Mutating a nanobody against a ferritin-like protein

The target was a ferritin-like domain-containing protein from Pseudomonadota.

Target sequence: MPESMLRRVLRYRSHYFLAKGIHANTVAAEFLEHSNEELLHVDWLAARIVQLGGEPDFSPQGVIERGQSVFGTAQNLYEMIKENLIEERVAIDHYKELLLFIGDDDPTSSALIQNILQTEEEHADELASLLWGLPEQHN

Starting nanobody, numbered sequentially rather than by an antibody scheme: QVQLQESGGGLVQPGGSLRLSCAASGFTFSSYSMRWYRQAPGEEREFVAFISRRGVRTNYADSVKGRFTISRDNGKNTLYLQMNSLKPEDTAVYFCVAGRYDEPESWGQGTQVTVSS

All structures were predicted, and each outcome came from comparing modelled interfaces, not from measurement.

The first mutant, R57K with R100K, ranked lower than the starting nanobody and could not be placed reliably on the target. In CDR2, R57 had formed salt bridges with target E30, E33, E37 and E126, while R100 in CDR3 only grazed target D125. Lysine keeps the charge but offers fewer hydrogen-bond donors, which may have mattered among so many carboxylates.

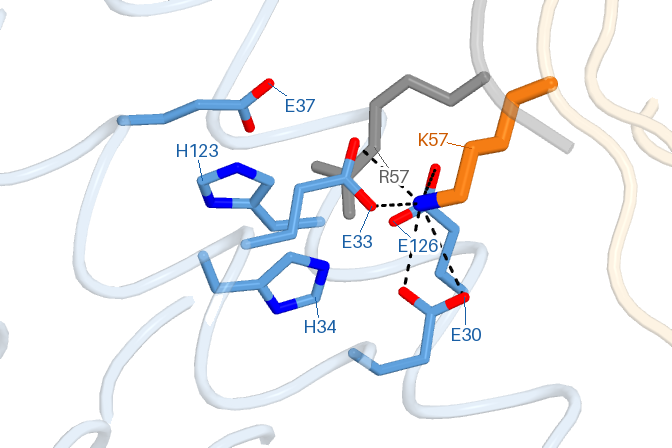
R57K, with the old side chain in gray, the new one in orange, and target residues including E30, E33, E37 and E126 in blue. These views use one predicted model apiece and draw its polar contacts as dashes; the discussion ignores those that don't recur across predictions.

S33N with R57E scored far below the parent, still the starting design, and gave no dependable pose. S33 in CDR1 had rested against target D125. Glutamate at 57 would put a negative charge into the target's acidic cluster, so repulsion was a likely cause, though the larger asparagine may have contributed.

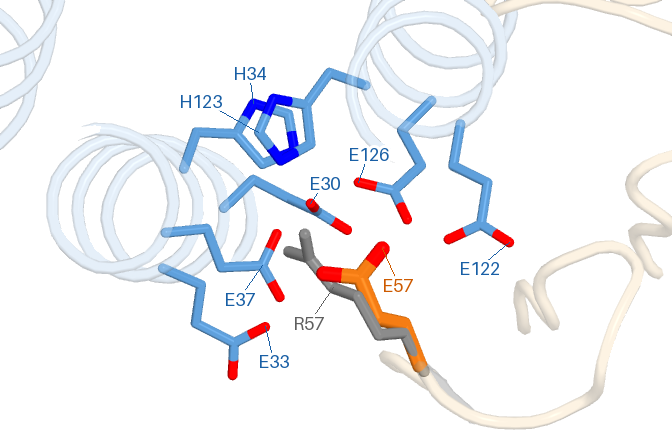
R57E, laid onto the parent's pose, near target E30, E33, E37 and E126.

With R35N and E105Q, the modelled interface improved. N35 in CDR1 kept the arginine's hydrogen bond to target S129 without its packing, and Q105 in CDR3 lay against target W132 as the glutamate had. Elsewhere, binder S33 gained a hydrogen bond to target D125, F50 met that same aspartate, and binder S52 reached target E122. A shorter residue at 35 may have let the surfaces settle together, but neither mutation was tested alone. This mutant became the parent.

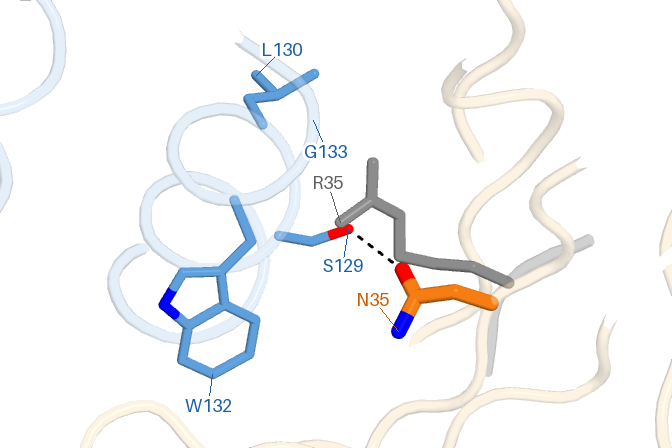
R35N beside target S129, L130, W132 and G133.

R100Y left the ranking essentially unchanged and was not kept. The arginine had brushed target D125 and W132, and the tyrosine brushed E121 and D125, so this position appeared peripheral. Binder S33 lost its hydrogen bond at no evident cost.

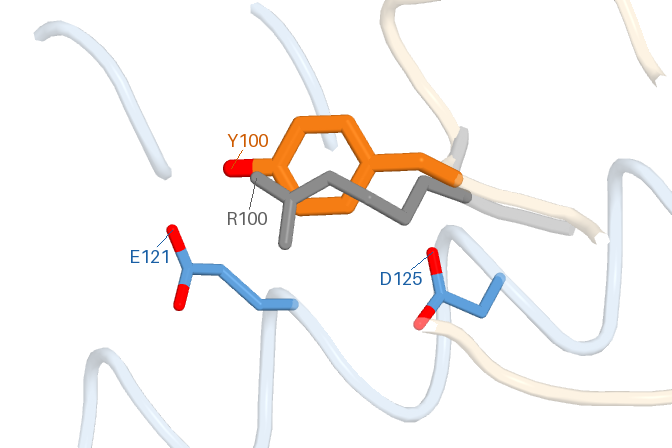
R100Y near target E121 and D125.

F50T with Y101W ranked lower than the parent. F50 in CDR2 had covered target D125, E126 and S129, whereas threonine only skimmed E30. In CDR3, W101 preserved the tyrosine's packing on target R89, I92, E121, A124 and D125 but lost the backbone hydrogen bond to R89. New contacts with target W132 came alongside lost hydrogen bonds from binder S33 and D62. Removing the phenyl ring plausibly left a gap, although either mutation could have been responsible.

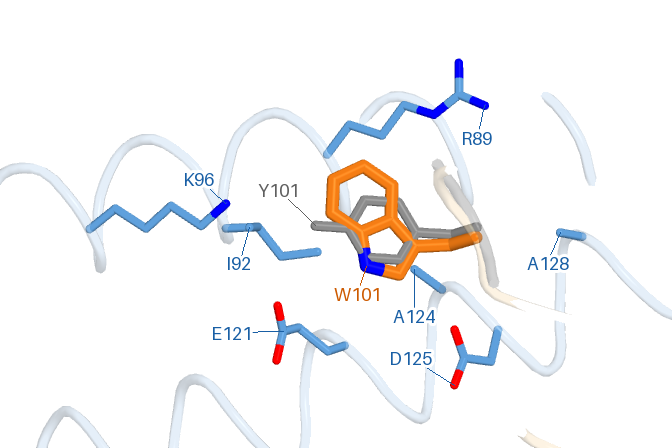
Y101W among target R89, I92, E121, A124 and D125.

The mutant carrying N59M and Y101D scored level with the parent, which stayed in place. In CDR2, M59 traded a hydrogen bond to target E30 for broader packing on E30, E126 and L130. D101 gave up most of the ring's packing but kept the backbone hydrogen bonds to target R89 and D125 and added a salt bridge with R89. Gains and losses may have cancelled, and a ring at 101 was apparently not indispensable.

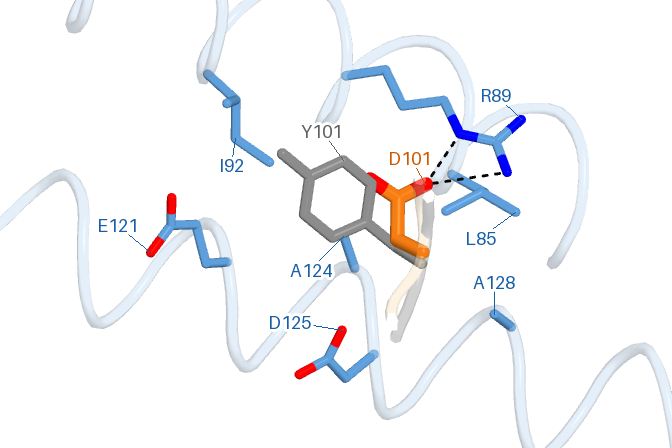
Y101D near target R89, A124 and D125.

R57A on its own made the modelled interface deteriorate. The parent's arginine bridged to target E33, E37 and E126, while alanine held no lasting contact. Binder S33 also lost its hydrogen bond, and S52 its packing on target E122. This single change supported the view that a long, positive side chain helped anchor CDR2 to the acidic cluster.

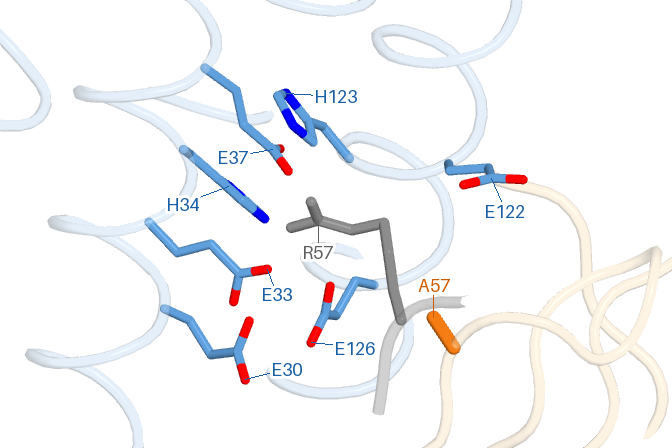
R57A facing target E33, E37 and E126.

F50Y with Y101I ranked far lower, and the prediction settled on no clear arrangement. A hydroxyl at 50 might have crowded the surface around target D125, E126 and S129, and branched isoleucine might have fitted poorly where the tyrosine lay against target R89 and I92. Without a pose, both ideas remained conjecture.

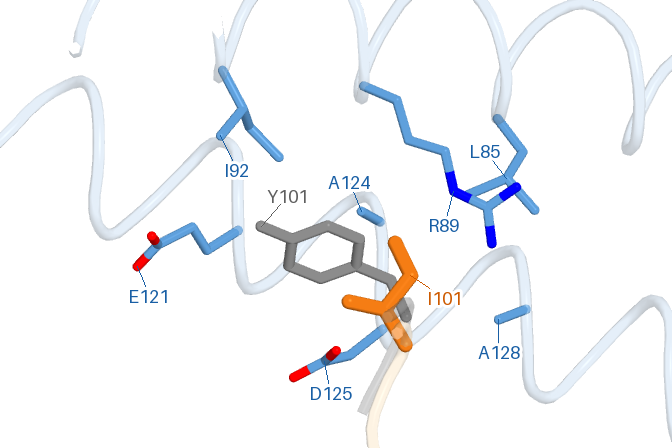
Y101I with target R89, I92, E121, A124 and D125.

R57K with Y101M also scored far below the parent and lacked a trustworthy pose. The mutations altered both the salt-bridging arginine and the ring packed near target I92. Substituting more flexible groups at both sites may have been too much, but their shares could not be separated.

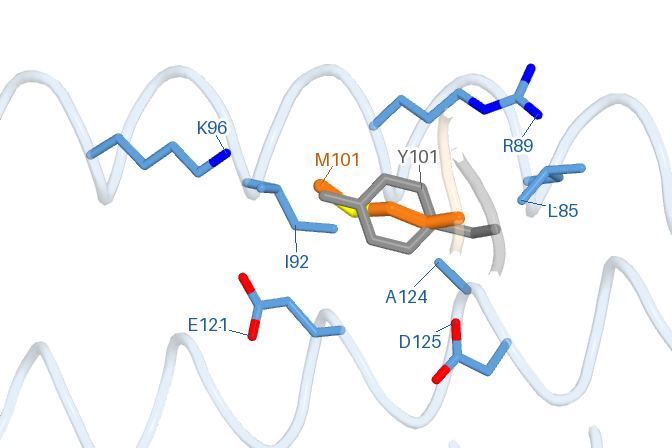
Y101M with target R89, I92, E121, A124 and D125.

The single mutant R53Y ranked higher and became the parent. In CDR2, R53 had made salt bridges with target E121 and D125. Tyrosine instead hydrogen-bonded to E121 and lay against target Q118 and E122. Its neighbours gained too: binder S52 and the backbone of R54 hydrogen-bonded to target E122, and R54 also bonded to target T119, although binder Y37 left target G133. The ring seemed to seat the loop better, showing that an acidic surface need not favor a positive charge at every position.

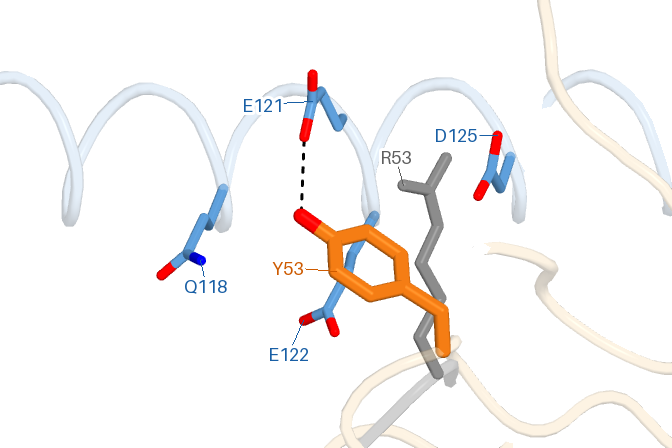
R53Y near target Q118, E121, E122 and D125.

S52N with Y101L scored far below this new parent, and its placement was uncertain. The small S52 had been packed against and hydrogen-bonded to target E122, perhaps leaving no room for asparagine. Leucine could not reproduce the hydrogen bond that Y101 now made to target K96, and it would offer less surface than the ring.

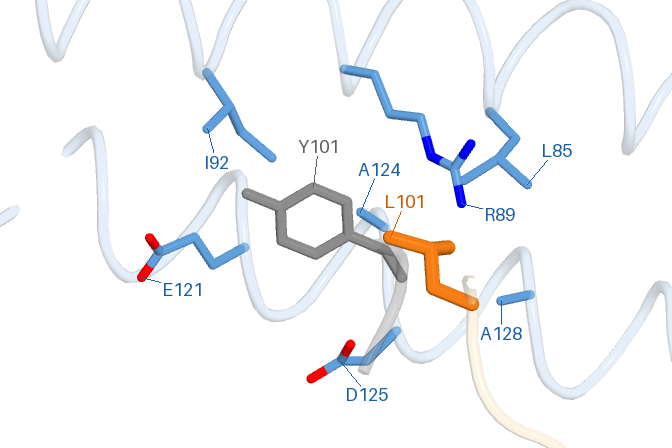
Y101L with target R89, I92, E121, A124 and D125.

The modelled interface deteriorated with Y53R and R57Q. R53 recovered its salt bridges with target E121 and D125, but the hydrogen bonds from binder S52 to target E122 and binder R54 to target T119 disappeared. Neutral Q57 hydrogen-bonded to target E30 and E126 in place of the arginine's salt bridges. Undoing a favorable mutation and removing a useful charge could each have contributed.

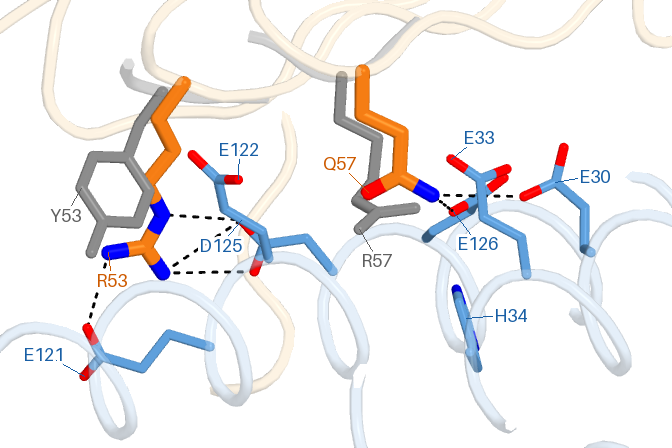
R57Q and Y53R with target E30, E121, E122, D125 and E126.

R100K with Y101R ranked lower than the parent. K100 stayed at the fringe of the interface. R101 kept the backbone hydrogen bonds and formed a salt bridge with target D125, but lost the packing on target R89 and I92 and the bond to K96. A positive charge near R89 and K96 was the likelier problem, given how little position 100 touched.

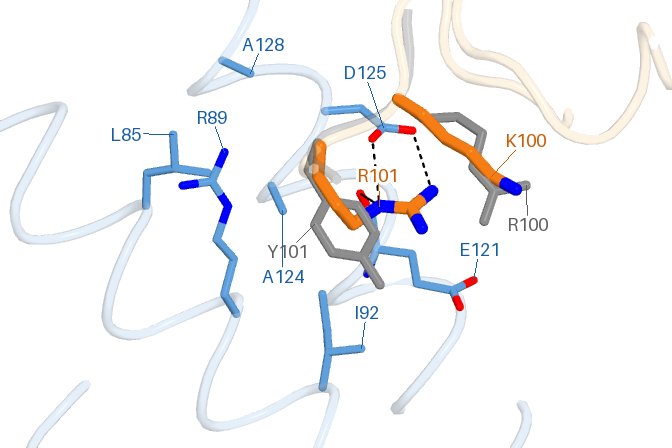
Y101R and R100K with target R89, I92, E121 and D125.

R57K with Q105E scored about the same as the parent and was not carried forward. K57 bridged to target E30, E33 and E126, where arginine had reached E33, E37 and E126. E105 kept its packing on target W132 and added a hydrogen bond to it, while binder N35 and Y37 gained contacts around target W132 and G133. Lysine could therefore serve at 57 in this setting, so the earlier lysine mutants may have suffered from their accompanying mutations or different parents.

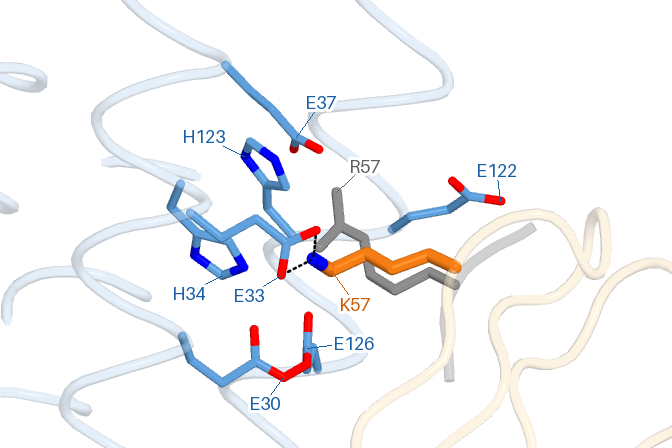
R57K among target E30, E33, E37 and E126.

R57Y with G99S ranked far lower and yielded no convincing pose. Tyrosine removed the charge facing the target's glutamates and put a rigid ring in its place. G99 in CDR3 had only just reached target D125, and the effect of serine there could not be judged separately.

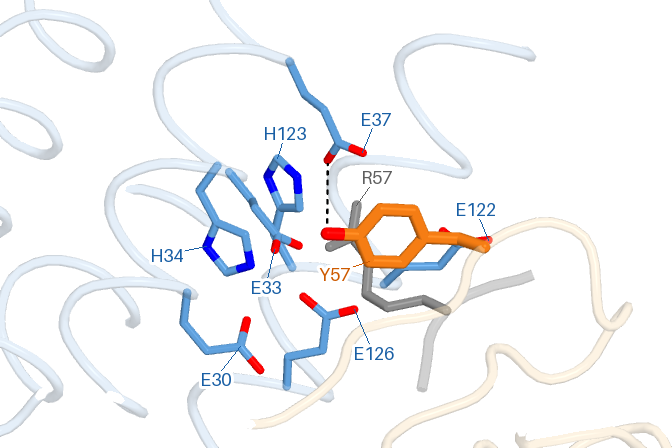
R57Y facing target E30, E33, E37 and E126.

Y53T with N59K scored below the parent. T53 made no persistent contact, and binder S52 lost its hold on target E122, as did binder R54 on target T119. K59 still lay against target E30 and E126, exchanging a hydrogen bond to E126 for a salt bridge with E33. Binder R57 also gained a salt bridge, to target E122, yet the added charge pairs apparently did not make up for the missing ring at 53.

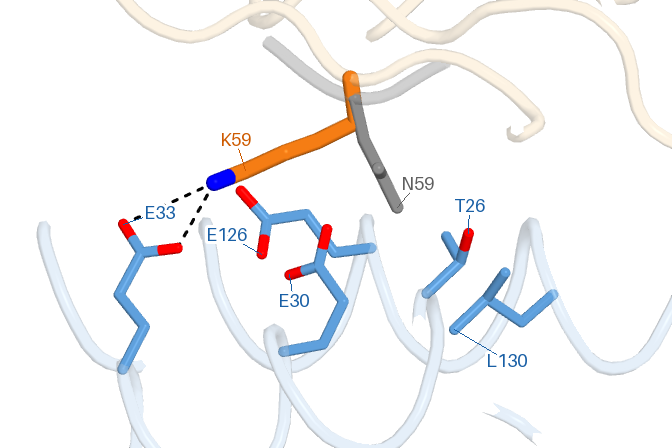
N59K near target E30, E33 and E126.

With N35R and S52T, the modelled interface deteriorated sharply. R35 kept the hydrogen bond to target S129 and added contacts with D125 and W132. T52 still touched target E122 but no longer hydrogen-bonded to it, and binder R54 lost its bonds to target T119 and E122. The extra bulk at either position may have displaced CDR2, though the contacts did not fully explain so large a drop.

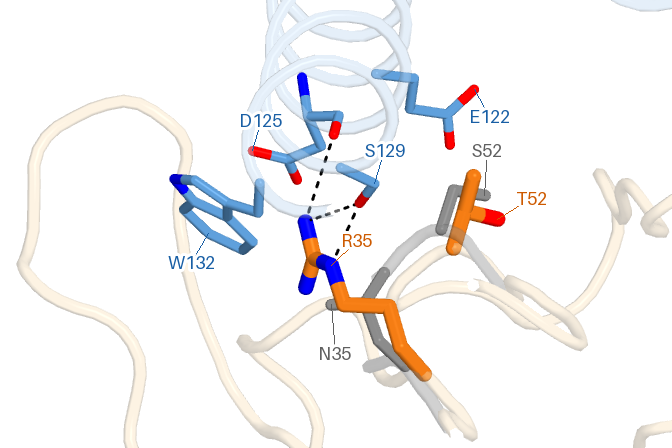
N35R and S52T with target E122, D125, S129 and W132.

N59T with G99M ranked higher and replaced the parent. T59 retained the asparagine's packing on target E30 and hydrogen bond to E126. M99 lay across target D125, A128 and S129, where glycine had offered almost nothing. In the framework, Y37 regained target G133, and R45 packed against target W132 and hydrogen-bonded to its backbone. Filling the space beside A128 was an attractive explanation, though methionine was never tested alone.

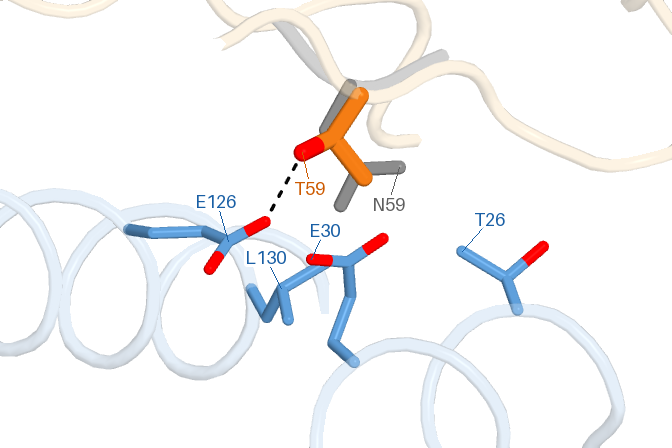
N59T near target T26, E30, E126 and L130.

That mutant was the best overall. It carried R35N, R53Y, N59T, G99M and E105Q, ranked far higher than the start, and had a confidently predicted interface.

Final nanobody: QVQLQESGGGLVQPGGSLRLSCAASGFTFSSYSMNWYRQAPGEEREFVAFISYRGVRTTYADSVKGRFTISRDNGKNTLYLQMNSLKPEDTAVYFCVAMRYDEPQSWGQGTQVTVSS

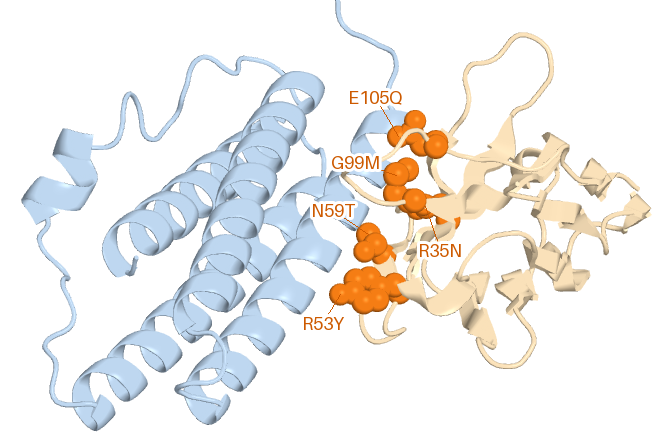
The final complex, with the target in pale blue, the nanobody in pale orange and the mutated side chains as orange spheres.

The predictions favored a binder that lay along the target helix from Q118 to G133 and reached the acidic cluster of E30, E33, E37 and E126. That cluster called for a positive side chain at binder position 57, most dependably arginine. Near target E121 and E122, tyrosine at 53 was preferred to arginine, with a small serine at 52 and R54 supplying hydrogen bonds. The best design covered the middle of the helix with F50 and M99, used short polar residues at 35 and 59, and surrounded target W132 with Y37, R45, F95, V97, Q105 and W107. Position 101 supplied backbone hydrogen bonds to target R89 and D125, with tyrosine adding packing, although aspartate was tolerated in one pairing.

The predictions argued against a neutral or negative residue at 57 and against giving up the ring at 53. Mutants with larger residues at 52, replacements for F50, or aliphatic residues, tryptophan or arginine at 101 also ranked lower, but each carried a second mutation, so those warnings were less certain. Additional salt bridges were no guarantee of a better modelled interface.